Target, a DUF769 domain-containing protein from Enterobacterales: KAYDELNITKTLNIQPVAGFIKGETAAGTGLSTKTADYVREIHKVNTSQLVKLFDKSQPDGNINIFGKSIAQVLGDGGSNRKGTTKVFASEALNEKDIYNYAQSLTGGIPLIEVRNAKGVVYYAKYDGKIINLRNYSTSAQESKARWTIDIIGNKDINKVSNLSDNKFEIKFR

Starting binder, a 76-residue minibinder: MKLAALLYYEGFKELVRKFAAELGLSAEKLYIHVQNIAQIIIQLMEEEGISEDDIEVTEEGIINLIKQAAEEVKNE

Modelled complex:
Amino acid sequence: KAYDELNITKTLNIQPVAGFIKGETAAGTGLSTKTADYVREIHKVNTSQLVKLFDKSQPDGNINIFGKSIAQVLGDGGSNRKGTTKVFASEALNEKDIYNYAQSLTGGIPLIEVRNAKGVVYYAKYDGKIINLRNYSTSAQESKARWTIDIIGNKDINKVSNLSDNKFEIKFR
Amino acid sequence: MKLAALLYYEGFKELVRKFAAELGLSAEKLYIHVQNIAQIIIQLMEEEGISEDDIEVTEEGIINLIKQAAEEVKNE
């Protein structure tokens, strides 16, 4: 039976917690103001950098992920220089760094893990903006990306890119 | 567990009510936001060619889904 496949009563024994990133210390309202400040600061820094990647005046910029400066892939299968997709030569990044980067974009809202026949998605929405991290793509043969972050509804990107698209992508090889 | 089927399980509805009570939120509003988030996730996967029938949520994902819905109810 469908409901026997998930012991929801066992899952229900979990008290509500603040929507902070997964990790070492539970961070929430009243638990640690330093952790909340850190989450807010890294979110601001990483989101500002993310927006600048699509600036039409500087379309080829590197992405800085936790101190590592990573160049875009240009040419076939690479970034659309003034378009909606950036592809990064990130083979040296481990999946934890990519996940933590995506988590940093959500203002402390934990990513929702959902699986399918091709792989996994980690989804969150914060301040009207969707972050959707996935390890599958219809363009994977061309881009060679291991992971893609969809950025949906971020109007700051529209302003700096002069594009009207609702969805932008960053792809990590 | 199938994400599309989750909303019909009585145990899940009870979990949503418990979260709503603990957080001082409307259970009805919380449930509606859970439905909306699930539908958006399914739509994004279908845009990549994934059938709704192949979409499964983990236990951690269920908890985070409810937490995110709770944040949306709080910010209405």

The site centered on target strands carrying Ile112, Val114, Val121 and Tyr123, bordered by loops bearing Asn116 and Tyr136. The binder's third and fourth helices and the loop between them covered this surface, while its second helix lay near the target's N-terminal segment. All structures and binding effects here, however believable, were computed and not measured. Each candidate carried one binder mutation and was compared with the template, the best design up to that point.

The first candidate, I37A, shortened a third-helix isoleucine that rested against the target's Tyr123. The predicted verdict was neutral for binding. Alanine only grazed the ring, but binder residues Ile40, Ile41 and Leu44 still covered it, which may have made the loss tolerable. The template was unchanged.

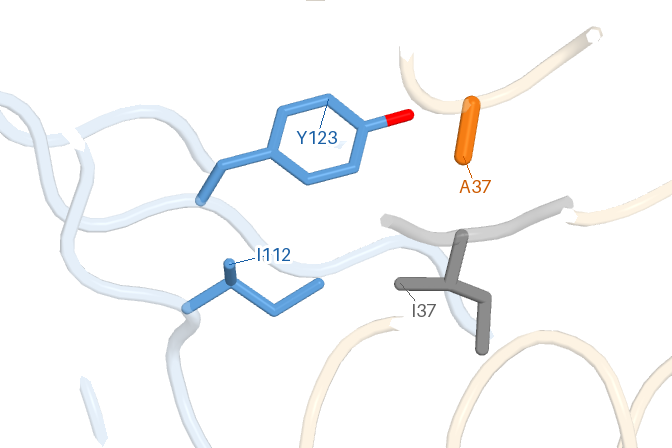
I37A beside target Ile112 and Tyr123, with the old side chain in gray, the new one in orange and target residues in blue. Only one of the repeated predictions is pictured each time, with dashes for its possible hydrogen bonds; a bond that most other predictions lack is treated as absent in the text.

K67D reversed the charge of a fourth-helix lysine that had no consistent contact with the target. Judged against the template, its modelled hold was looser. The pose shifted and the aspartate met the target's Phe20. A carboxylate is a poor partner for a hydrophobic ring, though the shift made the cause hard to isolate. Lys67 stayed.

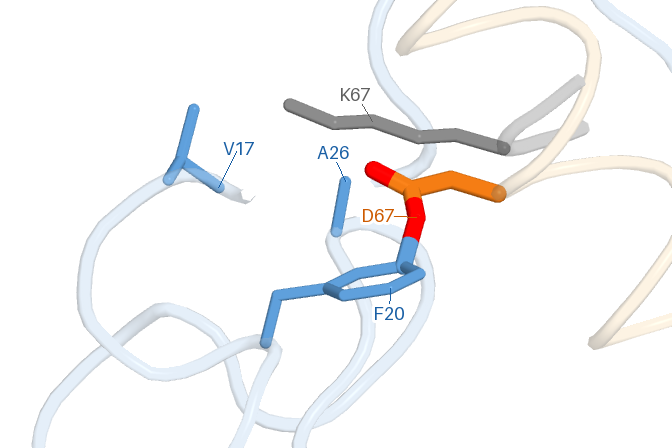
K67D with target Val17, Phe20 and Ala26.

G11R put a long, charged side chain on the second helix, where glycine had made no lasting target contact. With this mutation, binding was predicted to be comparable. Arginine leaned on the target's Leu12 but found no salt bridge, so it probably added little, and it was not kept.

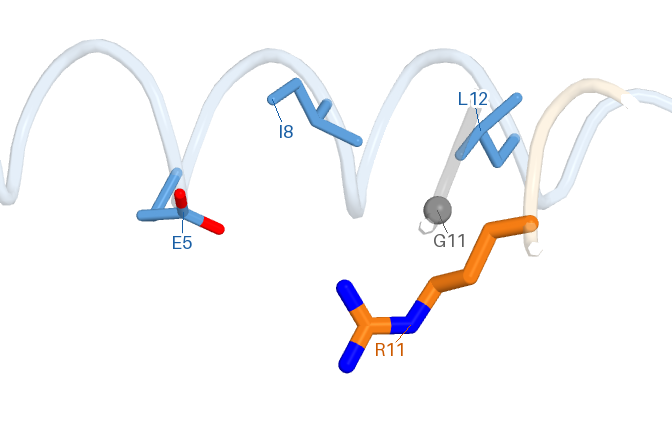
G11R with target Glu5, Ile8 and Leu12.

K18G removed a second-helix lysine that hydrogen-bonded to the backbone of target Leu12. This candidate was expected to bind about as tightly as the template. Glycine lost the bond and just brushed target Pro16, while neighboring contacts rearranged. The bond was apparently dispensable, but without a gain the template stood.

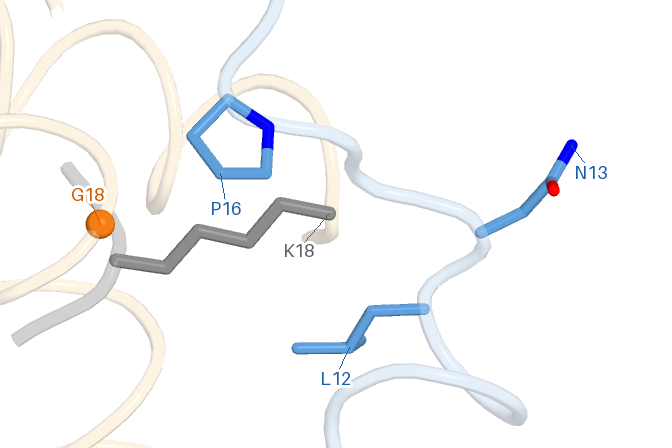
K18G with target Leu12, Asn13 and Pro16.

E22K reversed a charge farther along that helix, where glutamate lay against target Pro16. The change was computed to be neutral for binding. Lysine touched target Ile21 instead. Neither residue formed a salt bridge, which may explain why the sign of the charge mattered little. Glu22 remained.

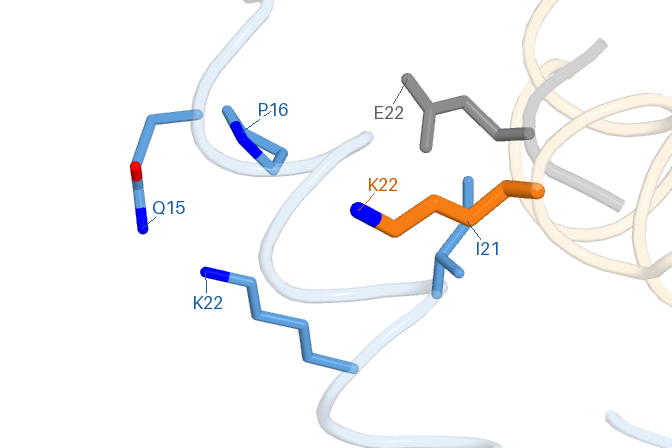
E22K with target Gln15, Pro16, Ile21 and Lys22.

L15A trimmed a second-helix leucine in contact with target Leu12. The predicted hold was neither firmer nor looser, and the mutation was set aside. Alanine still reached Leu12. Together with the other changes on this helix, the result suggested an adaptable contact that contributed little.

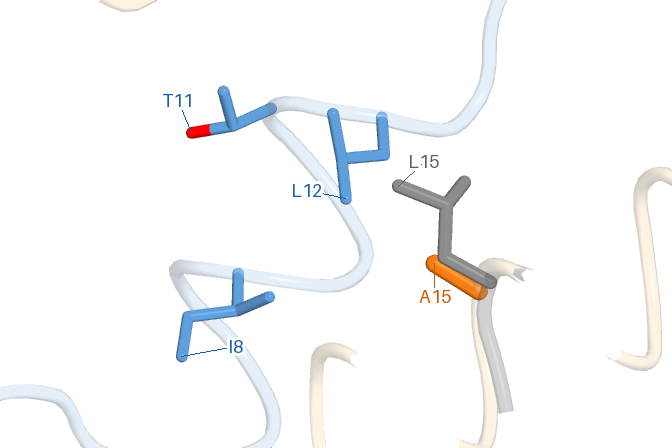
L15A with target Ile8, Thr11 and Leu12.

L65Y enlarged a fourth-helix leucine that sat against target Ile112. Binding was predicted to be far poorer. Tyrosine touched the same residue, so the contacts did not explain the drop. A rigid ring with a polar hydroxyl may fit badly in a space suited to leucine. Leu65 was retained.

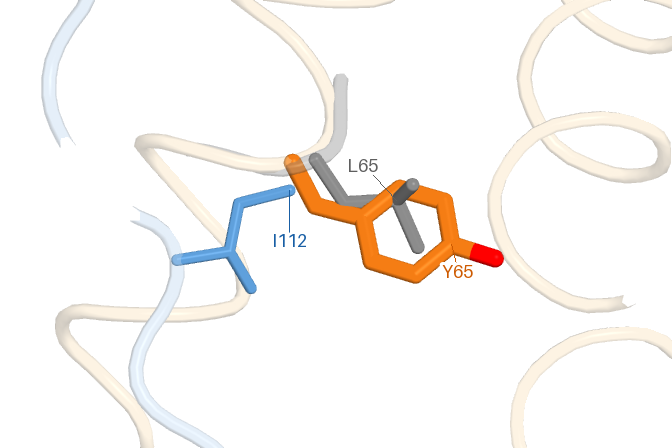
L65Y with target Ile112.

M45E placed a carboxylate on the third helix, where methionine touched target Val114, Asn116 and Val121. Here the expectation was tighter binding than the template's. Glutamate hydrogen-bonded to target Asn116 and Tyr136 while staying against Val121, and binder Thr58 gained a backbone hydrogen bond with target Glu113. The likely lesson was that polar groups at the rim of a hydrophobic patch offer bonds that methionine makes poorly. This candidate became the template.

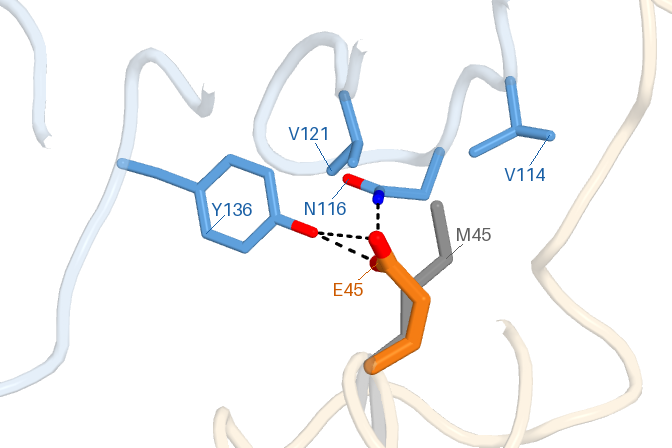
M45E with target Val114, Asn116, Val121 and Tyr136.

Q68W replaced a fourth-helix glutamine that contacted target Ile109, Ile112 and Ala124 and, in this template, hydrogen-bonded to the backbone of Pro110, Tyr123 and Lys125. The predicted verdict was destabilizing for binding. Tryptophan spread across target Tyr123 and Lys125 but lost the hydrogen bonds, and binder Ile41 parted from target Ile112 and Val114. Added bulk seemed a poor substitute for a well-placed amide, and Gln68 stayed.

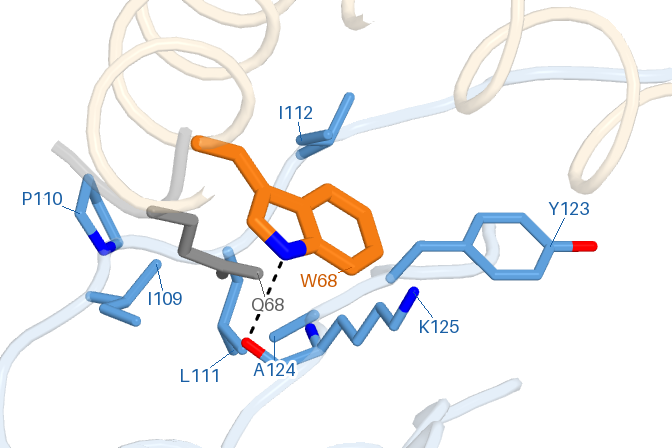
Q68W with target Ile109, Pro110, Ile112, Tyr123, Ala124 and Lys125.

L44F introduced a ring on the third helix, where leucine nestled against target Tyr123, Asn132 and Ile152. Relative to the template, the modelled grip was looser. Phenylalanine left Ile152 for the target's charged Arg134 and Asp150, and binder Ile40 lost its contact with Tyr123. The ring probably fitted this spot less well than branched leucine, which was kept.

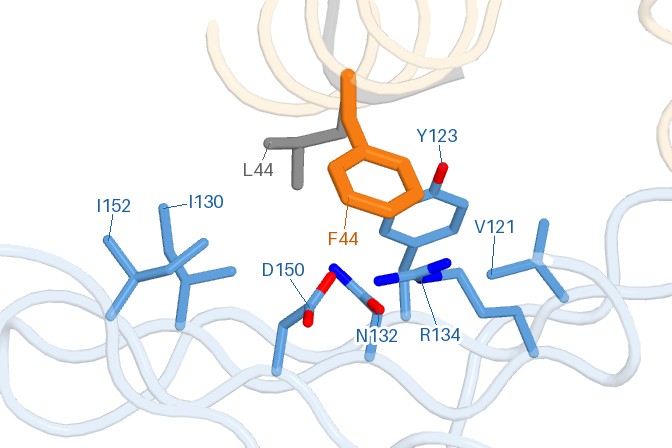
L44F with target Tyr123, Asn132, Arg134, Asp150 and Ile152.

I55V removed one carbon from an isoleucine in the binder's connecting loop that touched target Val114. Binding was likely to be comparable, according to the prediction. Valine only skimmed target Val114 and Arg115, suggesting that close contact from this position was not essential. The template did not change.

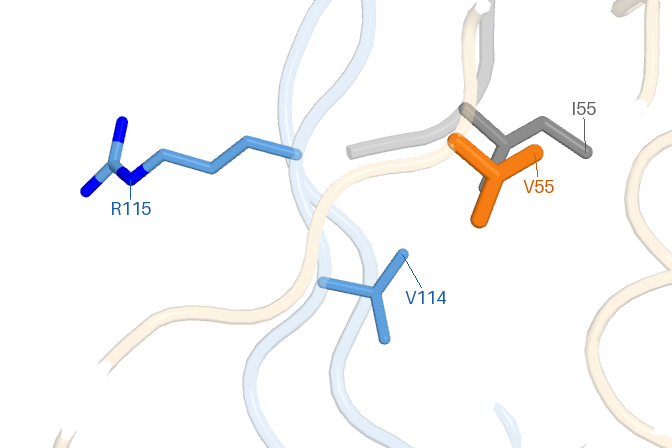
I55V with target Val114 and Arg115.

Y9K altered an early binder loop, where tyrosine made only glancing contact with target Leu6. The candidate was expected to bind about as tightly as the template. Lysine settled against target Tyr3, a peripheral contact that seemed to matter little, and it was not carried forward.

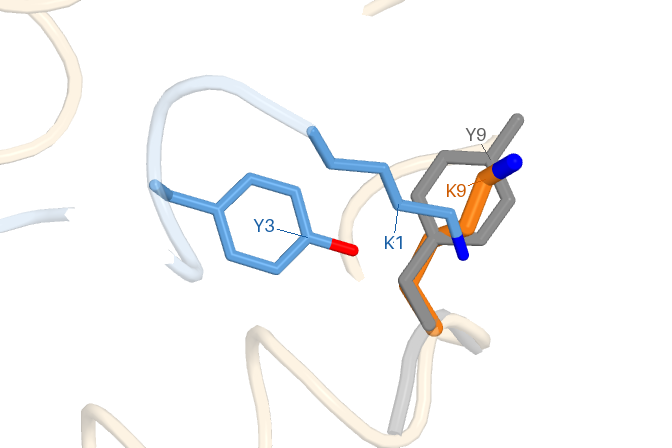
Y9K with target Lys1 and Tyr3, the old binder laid onto the new pose.

E72W put a large aromatic group near the end of the fourth helix, where glutamate scarcely reached target Lys125. The computed effect on binding was strongly destabilizing. Tryptophan lay against Lys125, and binder Glu45 lost contact with target Val121. Removing a negative charge near lysine may have hurt, although the contacts hardly accounted for so large a drop. Glu72 remained.

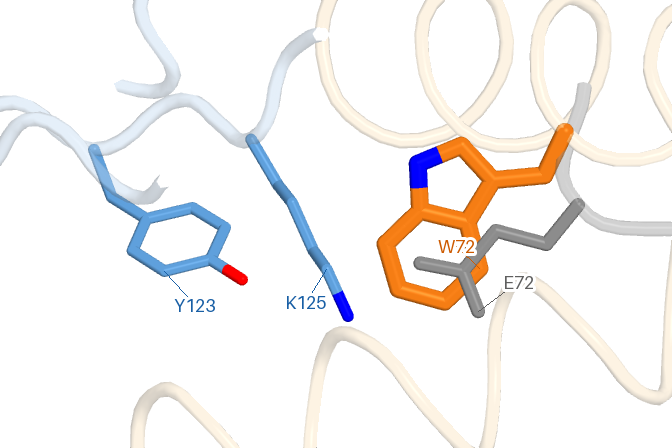
E72W with target Tyr123 and Lys125.

E45W revisited the binder glutamate that hydrogen-bonded to target Asn116 and Tyr136 and touched Val121. Its predicted hold was much looser than the template's. Tryptophan contacted those same residues and target Val120, but the hydrogen bonds vanished, as did the backbone bond from binder Thr58 to target Glu113. With methionine also behind glutamate, this position appeared to reward hydrogen-bond acceptance over hydrophobic surface. Glu45 was retained.

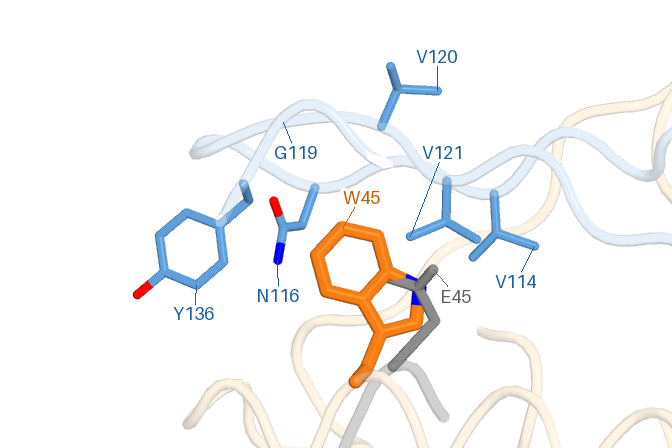
E45W with target Asn116, Val120, Val121 and Tyr136.

V57I added one carbon to a valine in the connecting loop that rested on target Val114. With this mutation, binding was predicted to be better. Isoleucine had the same partner and no new contacts appeared, so the reason was uncertain. It may have filled the space beside Val114 more snugly while preserving the beta-branching that suits an extended backbone. This candidate became the template, carrying M45E+V57I.

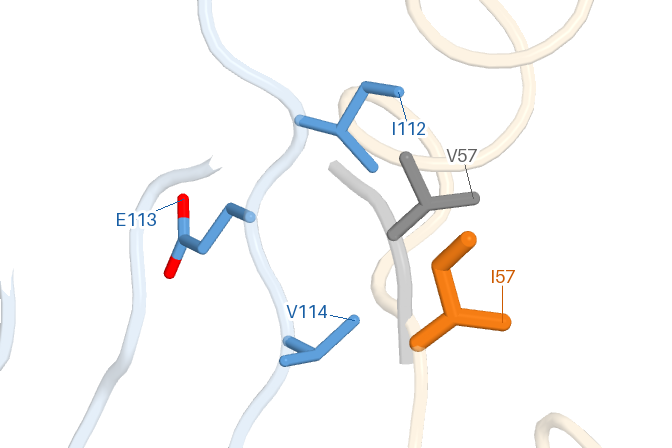
V57I with target Ile112, Glu113 and Val114.

Q68E swapped amide for carboxylate at the binder glutamine, which now touched target Ile109, Ile112 and Ala124 and hydrogen-bonded to the backbone of Lys125. This candidate was expected to bind more weakly than the template. Glutamate kept those interactions and also met target Tyr123 and Lys125. The likely cost was a charge among hydrophobic side chains that could not donate hydrogen bonds to nearby backbone carbonyls. As tryptophan had also lost ground, both size and neutral polarity seemed to matter, and Gln68 stayed.

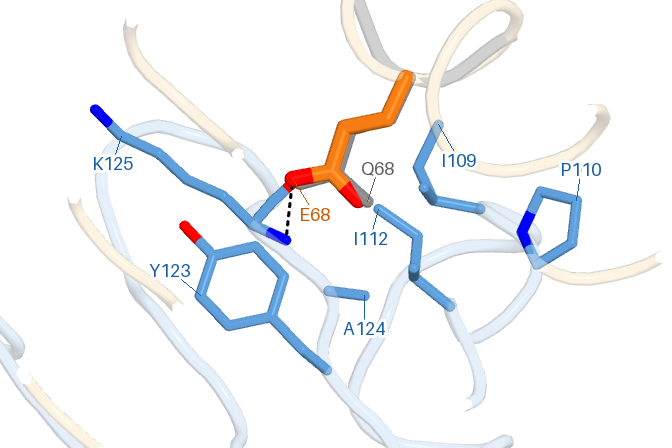
Q68E with target Ile109, Ile112, Tyr123, Ala124 and Lys125, the old binder laid onto the new pose.

The best design overall was M45E+V57I, predicted to bind far better than the starting binder, with a confidently modelled interface.

Final sequence: MKLAALLYYEGFKELVRKFAAELGLSAEKLYIHVQNIAQIIIQLEEEEGISEDDIEITEEGIINLIKQAAEEVKNE

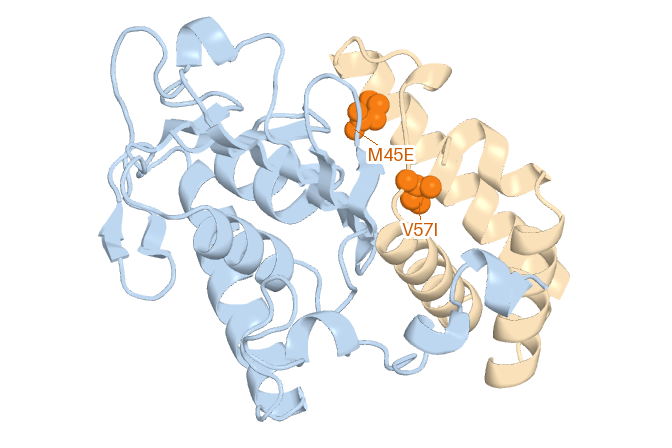
The whole final complex, with the target in pale blue, the binder in pale orange and the side chains changed by M45E+V57I as orange spheres.

Taken together, the predictions favored aliphatic side chains over the target's strands: binder Leu44 against Tyr123 and Ile152, Ile57 against Val114, and Leu65 against Ile112. At the rim they favored matched polar groups, with binder Glu45 bonding to target Asn116 and Tyr136, and a neutral Gln68 bonding to the target backbone. Binder Ile41 on the hydrophobic patch, Glu48 in a salt bridge with target Arg134, and Glu56 in a backbone bond with target Arg115 also formed part of the modelled interface, though none was mutated.

The second helix and binder positions 9, 37 and 55 tolerated the changes tried, without predicted gain. The predictions argued against aromatic replacements at binder positions 44, 45, 65, 68 and 72, and against acidic ones at 67 and 68. This target appeared to favor close aliphatic fit and well-placed hydrogen bonds over sheer contact area.